Editing a minibinder against a FeoA-like domain

The target was the ferrous iron transporter FeoA-like domain-containing protein from unclassified Elusimicrobiota.

Target sequence: MIISLPNLAENKTAKVIKIEGGHGIQKKLETLGIRNDVKIKKMSSSAYSGPIIVNVGQTKIAIGKGIANKIIVEVTE

Starting binder sequence: SEEEEKAYKKYTKVFPDEVLKSAVEKKYGKKVAEKVIKLVREYPGLFVAALEKVGLVKVTDEEFEEPRKEFNKKLKEIKNQ

The predicted pose of the binder on its target:
Amino acid sequence: MIISLPNLAENKTAKVIKIEGGHGIQKKLETLGIRNDVKIKKMSSSAYSGPIIVNVGQTKIAIGKGIANKIIVEVTE
Amino acid sequence: SEEEEKAYKKYTKVFPDEVLKSAVEKKYGKKVAEKVIKLVREYPGLFVAALEKVGLVKVTDEEFEEPRKEFNKKLKEIKNQ
């Protein structure tokens, strides 16, 4: 199932398949370890217009809502 | 507010108060840490800014600039007490 990151359920792991947006956004996410074929786990949905919290490996990353909408993932089991 | 309590609970599920308190204590001391915990309980919108300040989370975008500025202002006030 292919969805945007905000639509991923809490505590689910997914594989990044596409990052929509320009080179600047892709470079920024790549610096944080977020690129195609990387697995991410959603730790917390957005609350009170705050960021989504994910794990990439051992690193916790707060992802703003605008950038999160541009991250397309495939849900893994 | 109810919305603020919900946000606080979501973030403390991932980052328990003890984790944030310990990290702030290591960097700024116990007195500051106690006040920071009270601050983020009162203003949950500053929770992620506090986490970023002590290195517990990395942040993706500039939309966190306003919470970051506000937290830094409050932290400075706390350190002057």
């Amino acid at each position: 199932m292919i969805i945007s990151l905000p639509n991923l359920a809490e505590n689910k792991t997914a594989k990044v398949i596409k990052i929509e947006g320009g080179h600047g956004i892709q470079k920024k996410l790549e610096t944080l370890g977020i690129r195609n074929d990387v697995k991410i786990k959603k730790m917390s949905s957005s609350a009170y217009s705050g960021p989504i919290i994910v794990n990439v490996g051992q690193t916790k990353i707060a992802i703003g809502k605008g950038i999160a909408n541009k991250i397309i993932v495939e849900v893994t089991e | 507010s109810e919305e603020e309590e919900k946000a606080y609970k979501k973030y403390t599920k991932v980052f328990p108060d003890e984790v944030l308190k310990s990290a702030v204590e290591k960097k700024y001391g116990k007195k500051v840490a106690e006040k920071v915990i009270k601050l983020v309980r009162e203003y949950p919108g500053l929770f992620v800014a506090a986490l970023e300040k002590v290195g517990l989370v990395k942040v993706t975008d500039e939309e966190f600039e306003e919470p970051r500025k506000e937290f830094n202002k409050k932290l400075k006030e706390i350190k002057n007490q």

Every structure here was computed, and every statement about binding rests on a prediction for the interface rather than a measurement.

The first mutant, K10E, left predicted binding unchanged. In the starting design, which served as the template, K10 on the binder's first helix formed a salt bridge with target E10 and touched target A47. Glutamate lost both contacts and put two negative charges close together, apparently at little cost, which suggested that the salt bridge contributed little.

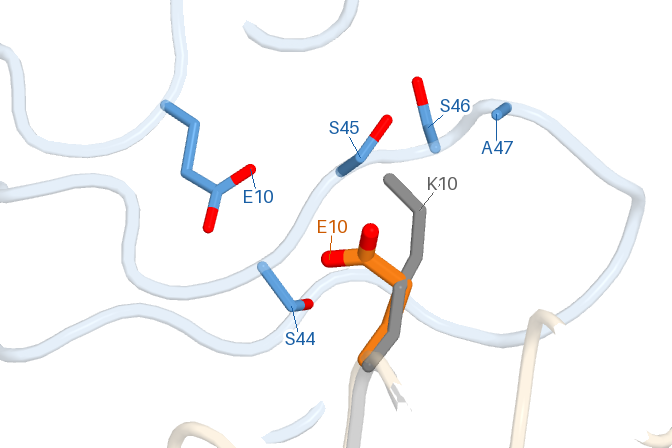
K10E beside target E10, S45 and A47, with the old side chain in gray, the new one in orange and target residues in blue. In every panel, a dashed line is a polar contact in that particular model; the discussion ignores those that don't recur across predictions.

With K10E+L56M, predicted affinity again stayed about the same. The binder's glutamate lay near target E10 as before. In the loop at binder position 56, leucine and methionine each only grazed target K60, so exchanging these hydrophobic side chains altered little at the interface.

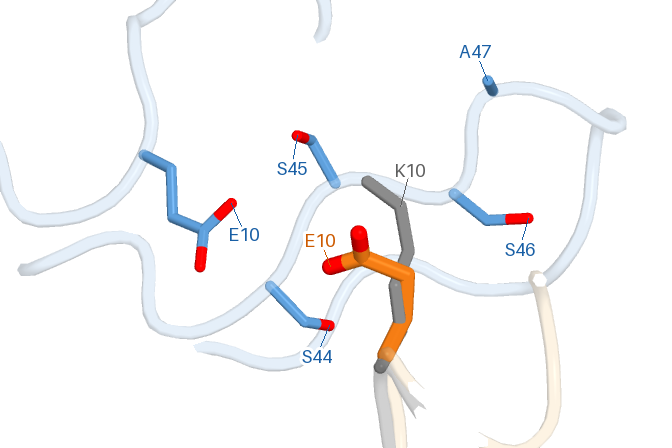
The K10E edit of K10E+L56M, with target E10 and S44 through A47.

E4D+V14M was expected to be a weaker binder. Both edits fell in the first helix, where E4 had hydrogen-bonded to target Y48 and V14 had rested against target M43 and K60. Aspartate has less reach than glutamate and methionine needs more room than valine, but the mutant could not be placed reliably, leaving either explanation open.

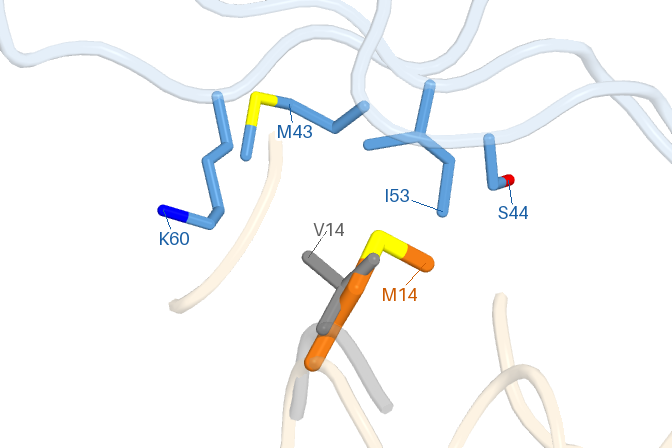
V14M with target M43, S44, I53 and K60.

Predicted binding was reduced for K13N+K58M. Binder K13 had only skimmed target E10 and N11, and asparagine made no lasting contact. On the binder's strand, K58 had touched target L32 and T59 and made backbone hydrogen bonds with target K60 and A62. Methionine kept only the L32 contact and the A62 bond. Looser strand pairing may have mattered, though the edits were not separated.

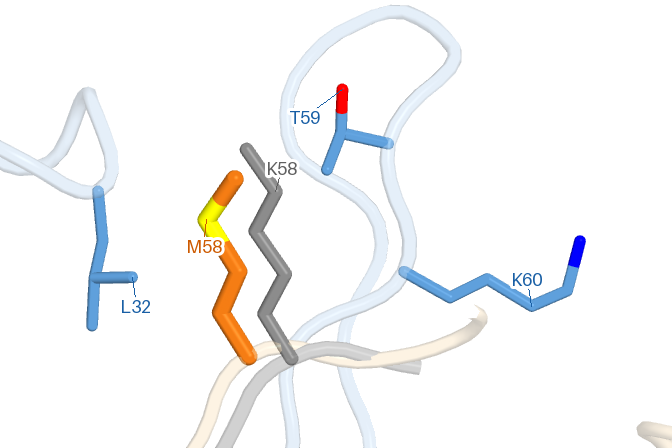
K58M with target L32, T59 and K60.

K10W+V57N was predicted to diminish binding sharply. V57, in the loop just before the binder's strand, had nestled against target K60, I61 and A62. Asparagine put a polar amide into that close-fitting site, while tryptophan replaced the salt-bridging lysine with a bulky ring. No dependable bound structure emerged to show their separate effects.

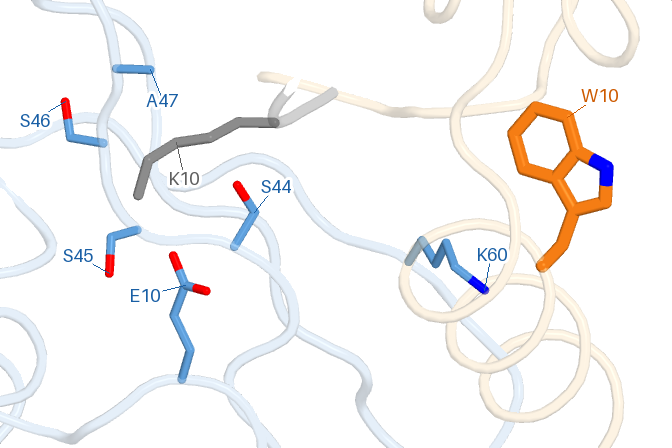
K10W laid onto the template's pose, with target E10, S44 through A47, and K60.

Predicted affinity decreased greatly with E3L+V57E. Binder E3 had leaned against target Y48, and this mutant also had no trustworthy pose. Both mutants with a polar replacement for V57 thus fared very poorly, consistent with the cost of stripping water from a polar group in a hydrophobic site, although each carried a second edit.

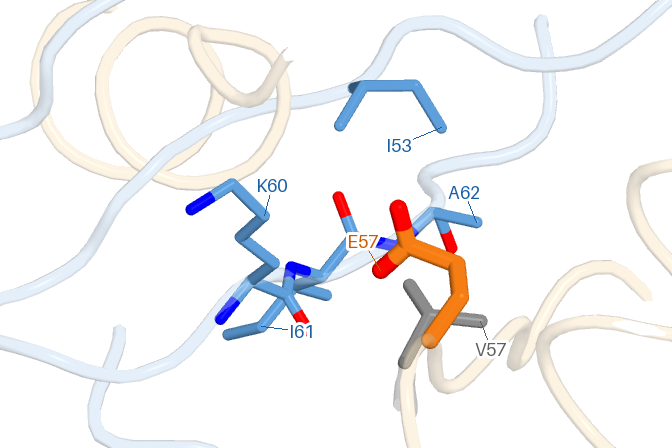
V57E laid onto the template's pose, with target I53, K60, I61 and A62.

T60I was predicted to boost binding greatly, and it became the template. Threonine on the binder's strand had touched target L32 and I63 and hydrogen-bonded to the backbone of target A62 and G64. Isoleucine kept those nonpolar contacts, added target K28, L29 and I67, and paired backbone to backbone with both A62 and G64. Both residues are beta-branched and suit a strand, so the gain probably came from filling the hydrophobic pocket between the target's helices and strand. Elsewhere, binder Y11 left target P51 and I53 for A47.

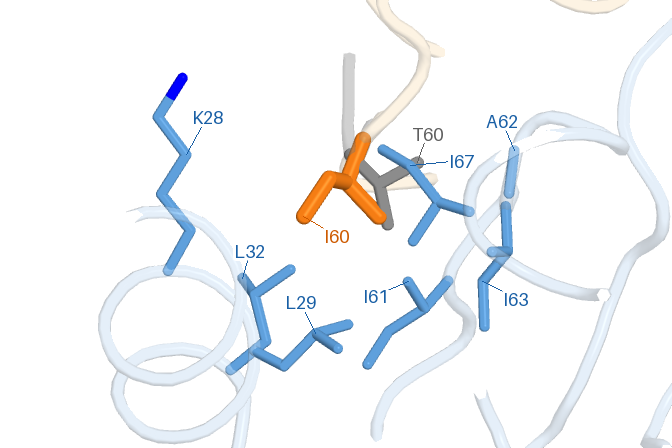
T60I with target K28, L29, L32, I63 and I67.

On this template, Y11Q was computed to be unfavorable. Tyrosine in the first helix had lain against target A47 and hydrogen-bonded to its backbone. Glutamine bonded to target Y48 instead, while binder E4 lost its own bond to Y48, and binder V14 and V59 lost contact with target K60 and A62, respectively. The aromatic ring may have helped seat the helix in a way that a flexible amide could not.

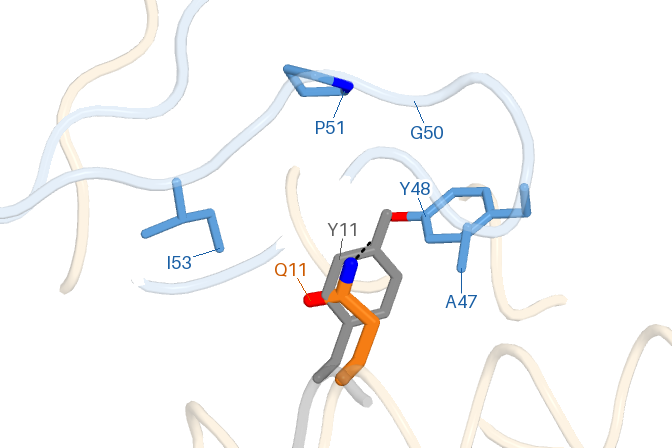
Y11Q with target A47, Y48, P51 and I53.

V14E reduced predicted binding. Valine had touched both target M43 and K60, whereas glutamate kept only M43 and formed no salt bridge with the lysine. Nearby contacts also shifted, with binder Y11 moving from target A47 to I53. The site seemed to suit a compact nonpolar group, which can lie along the carbon chain of a lysine.

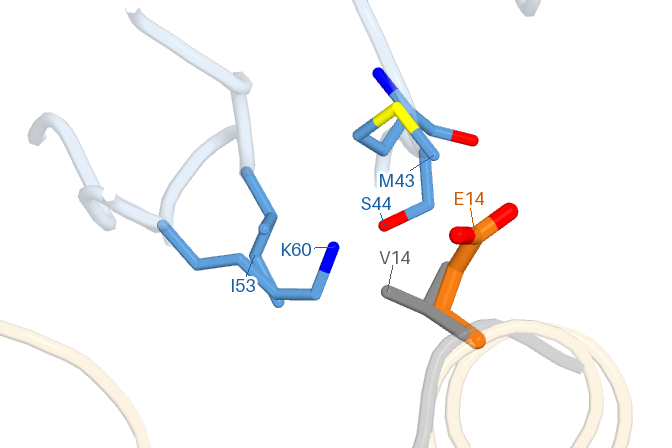
V14E with target M43, S44, I53 and K60.

For A7E+L56T, predicted affinity decreased. The small A7 in the binder's first helix had fitted against target A47, but glutamate merely brushed target Y48, and threonine at 56 lost the faint contact with target K60. The hydrogen bonds from binder E4 and Y11 also disappeared. A larger, charged residue at 7 may have pushed the helix off the target's loop, though L56T could have contributed.

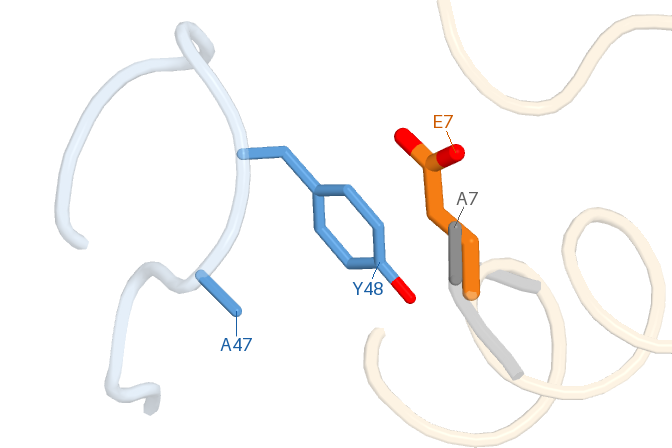
A7E with target A47 and Y48.

F15L+D61R was expected to be a much weaker binder. F15, in the loop after the first helix, had covered target I53 and K60, and the smaller leucine reached only K60. Just past the binder's strand, D61 had touched target G64, and arginine added a contact with target P51. Lost aromatic packing and the reversed charge were both plausible causes.

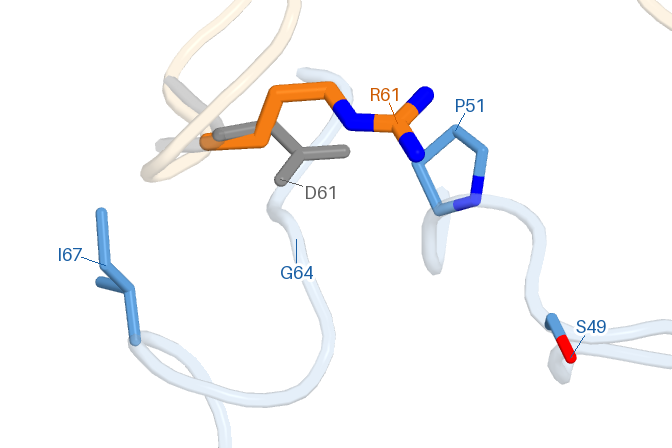
D61R with target S49, P51, G64 and I67.

E4Q made no appreciable difference to predicted binding. Like glutamate, glutamine lay against target Y48 and hydrogen-bonded to it. An amide of the same length can also accept a hydrogen bond, so the negative charge appeared dispensable.

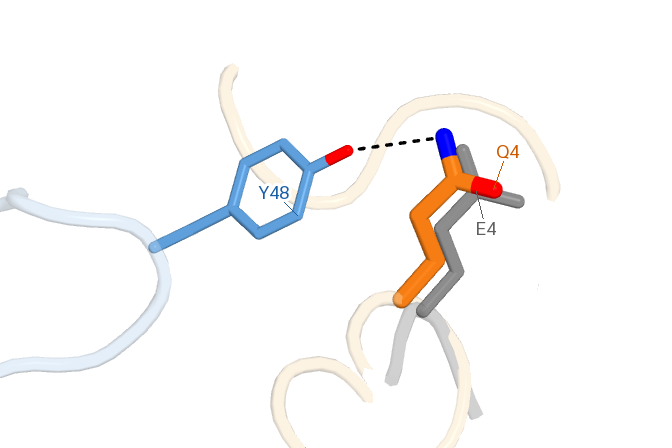
E4Q with target Y48.

K58R was computed to be neutral. Arginine lost the contact with target T59 but preserved the one with L32, along with the backbone bonds to target K60 and A62. Either long, basic side chain seemed adequate at this strand position.

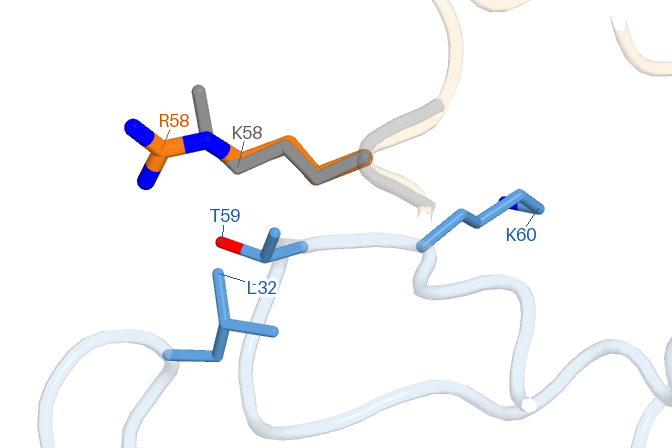
K58R with target L32, T59 and K60.

K10V+V14K was predicted to diminish binding. Valine at 10 gave up the salt bridge but touched target S45 and A47 and bonded through its backbone to target S44. Lysine at 14 kept target M43 and gained a bond to target N11, yet lost K60, while binder V57 slipped away from target I61 and A62. The result fitted a preference for valine at 14, although K10V was never tried alone.

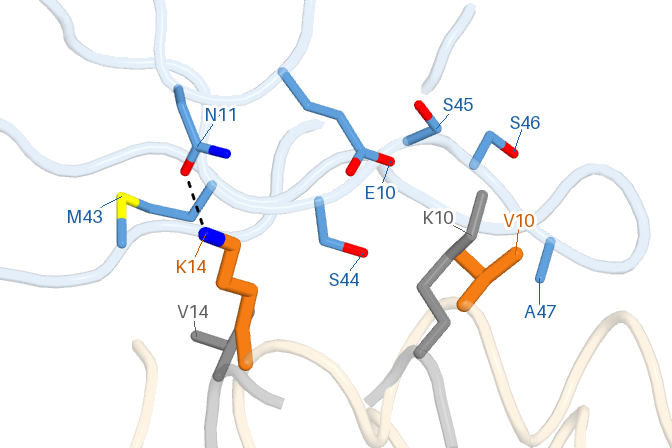
K10V+V14K with target E10, N11, M43, S44, S45 and A47.

With F15E+K58A, predicted affinity fell steeply. Glutamate at 15 made no steady contact, leaving target I53 and K60 without the phenyl ring. Alanine at 58 kept both backbone bonds but was too short to reach target L32 or T59. Two sets of side-chain contacts vanished together, and strand pairing apparently could not compensate.

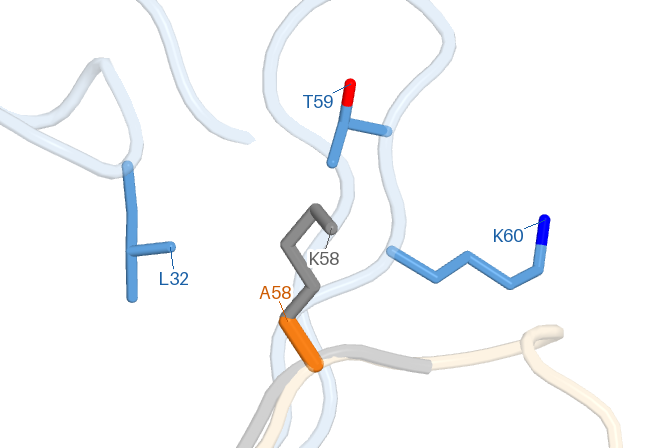
K58A with target L32, T59 and K60.

V57L was computed to be unfavorable. Leucine retained valine's contacts with target K60, I61 and A62 and added I53, which binder Y11 now touched too. These gains did not explain the decline. Perhaps the site needed valine's compact, branched shape as well as its hydrophobicity.

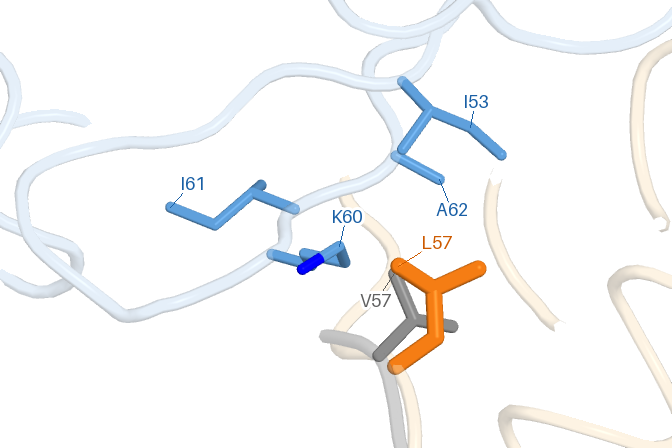
V57L with target I53, K60, I61 and A62.

Y8K+K10E improved predicted binding and became the template. Neither tyrosine nor lysine at binder position 8 touched the target steadily. Binder E10 sat near the like charge of target E10, but now rested against target S45 and Y48. Binder Y11 returned to target I53 and its bond with the P51 backbone, while binder E4 left Y48. The helix may have settled differently, but these exchanges did not clearly explain the gain. K10E alone had been neutral on the earlier template and Y8K was never isolated, so neither could take the credit.

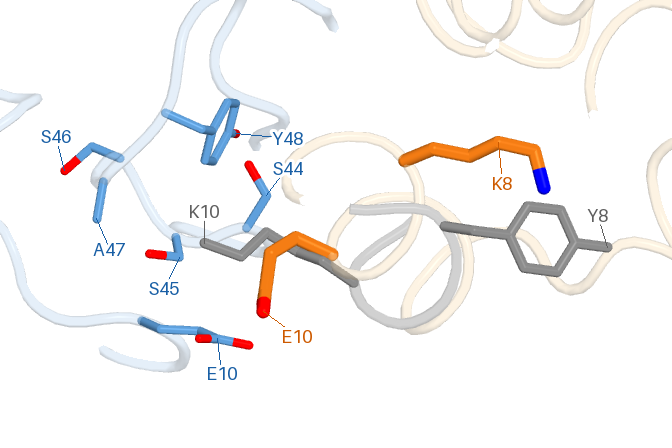
Y8K+K10E, with target E10, S45, A47 and Y48.

The best design overall was Y8K+K10E+T60I, which had a confidently modelled interface and was expected to be a much stronger binder than the starting design.

Final binder sequence: SEEEEKAKKEYTKVFPDEVLKSAVEKKYGKKVAEKVIKLVREYPGLFVAALEKVGLVKVIDEEFEEPRKEFNKKLKEIKNQ

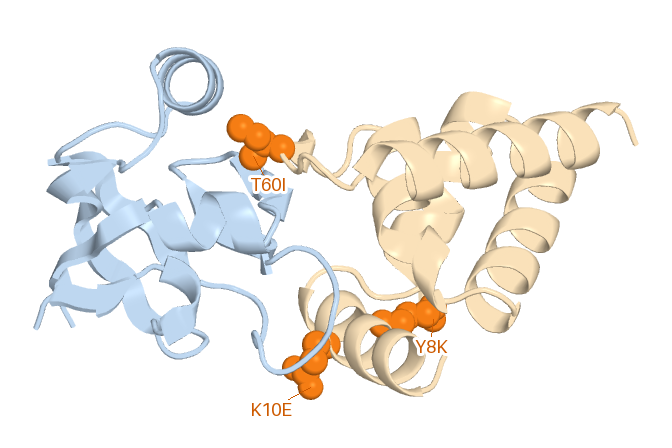
The final complex, with the target in pale blue, the binder in pale orange and the side chains that differ from the start as orange spheres.

Taken together, the predictions favored a binder strand paired with the target backbone at K60, A62 and G64. The clearest preference was for isoleucine at binder position 60, filling the pocket lined by target K28, L29, L32, I63 and I67. Valine was favored at binder position 57, and a long side chain such as lysine or arginine suited 58, beside target L32.

On the binder's first helix and the following loop, the predictions favored aromatic Y11 near target P51 and I53, and compact V14 against target M43 and K60. They also supported keeping F15 and a small residue at 7, though only on the evidence of paired edits. Binder position 4 tolerated loss of its charge, and position 10 needed no salt bridge, with glutamate there favored in combination with K8. The changes to avoid were charged residues at binder position 14, glutamine at 11, leucine at 57 and, less certainly, polar residues at 57, loss of the ring at 15 and arginine at 61.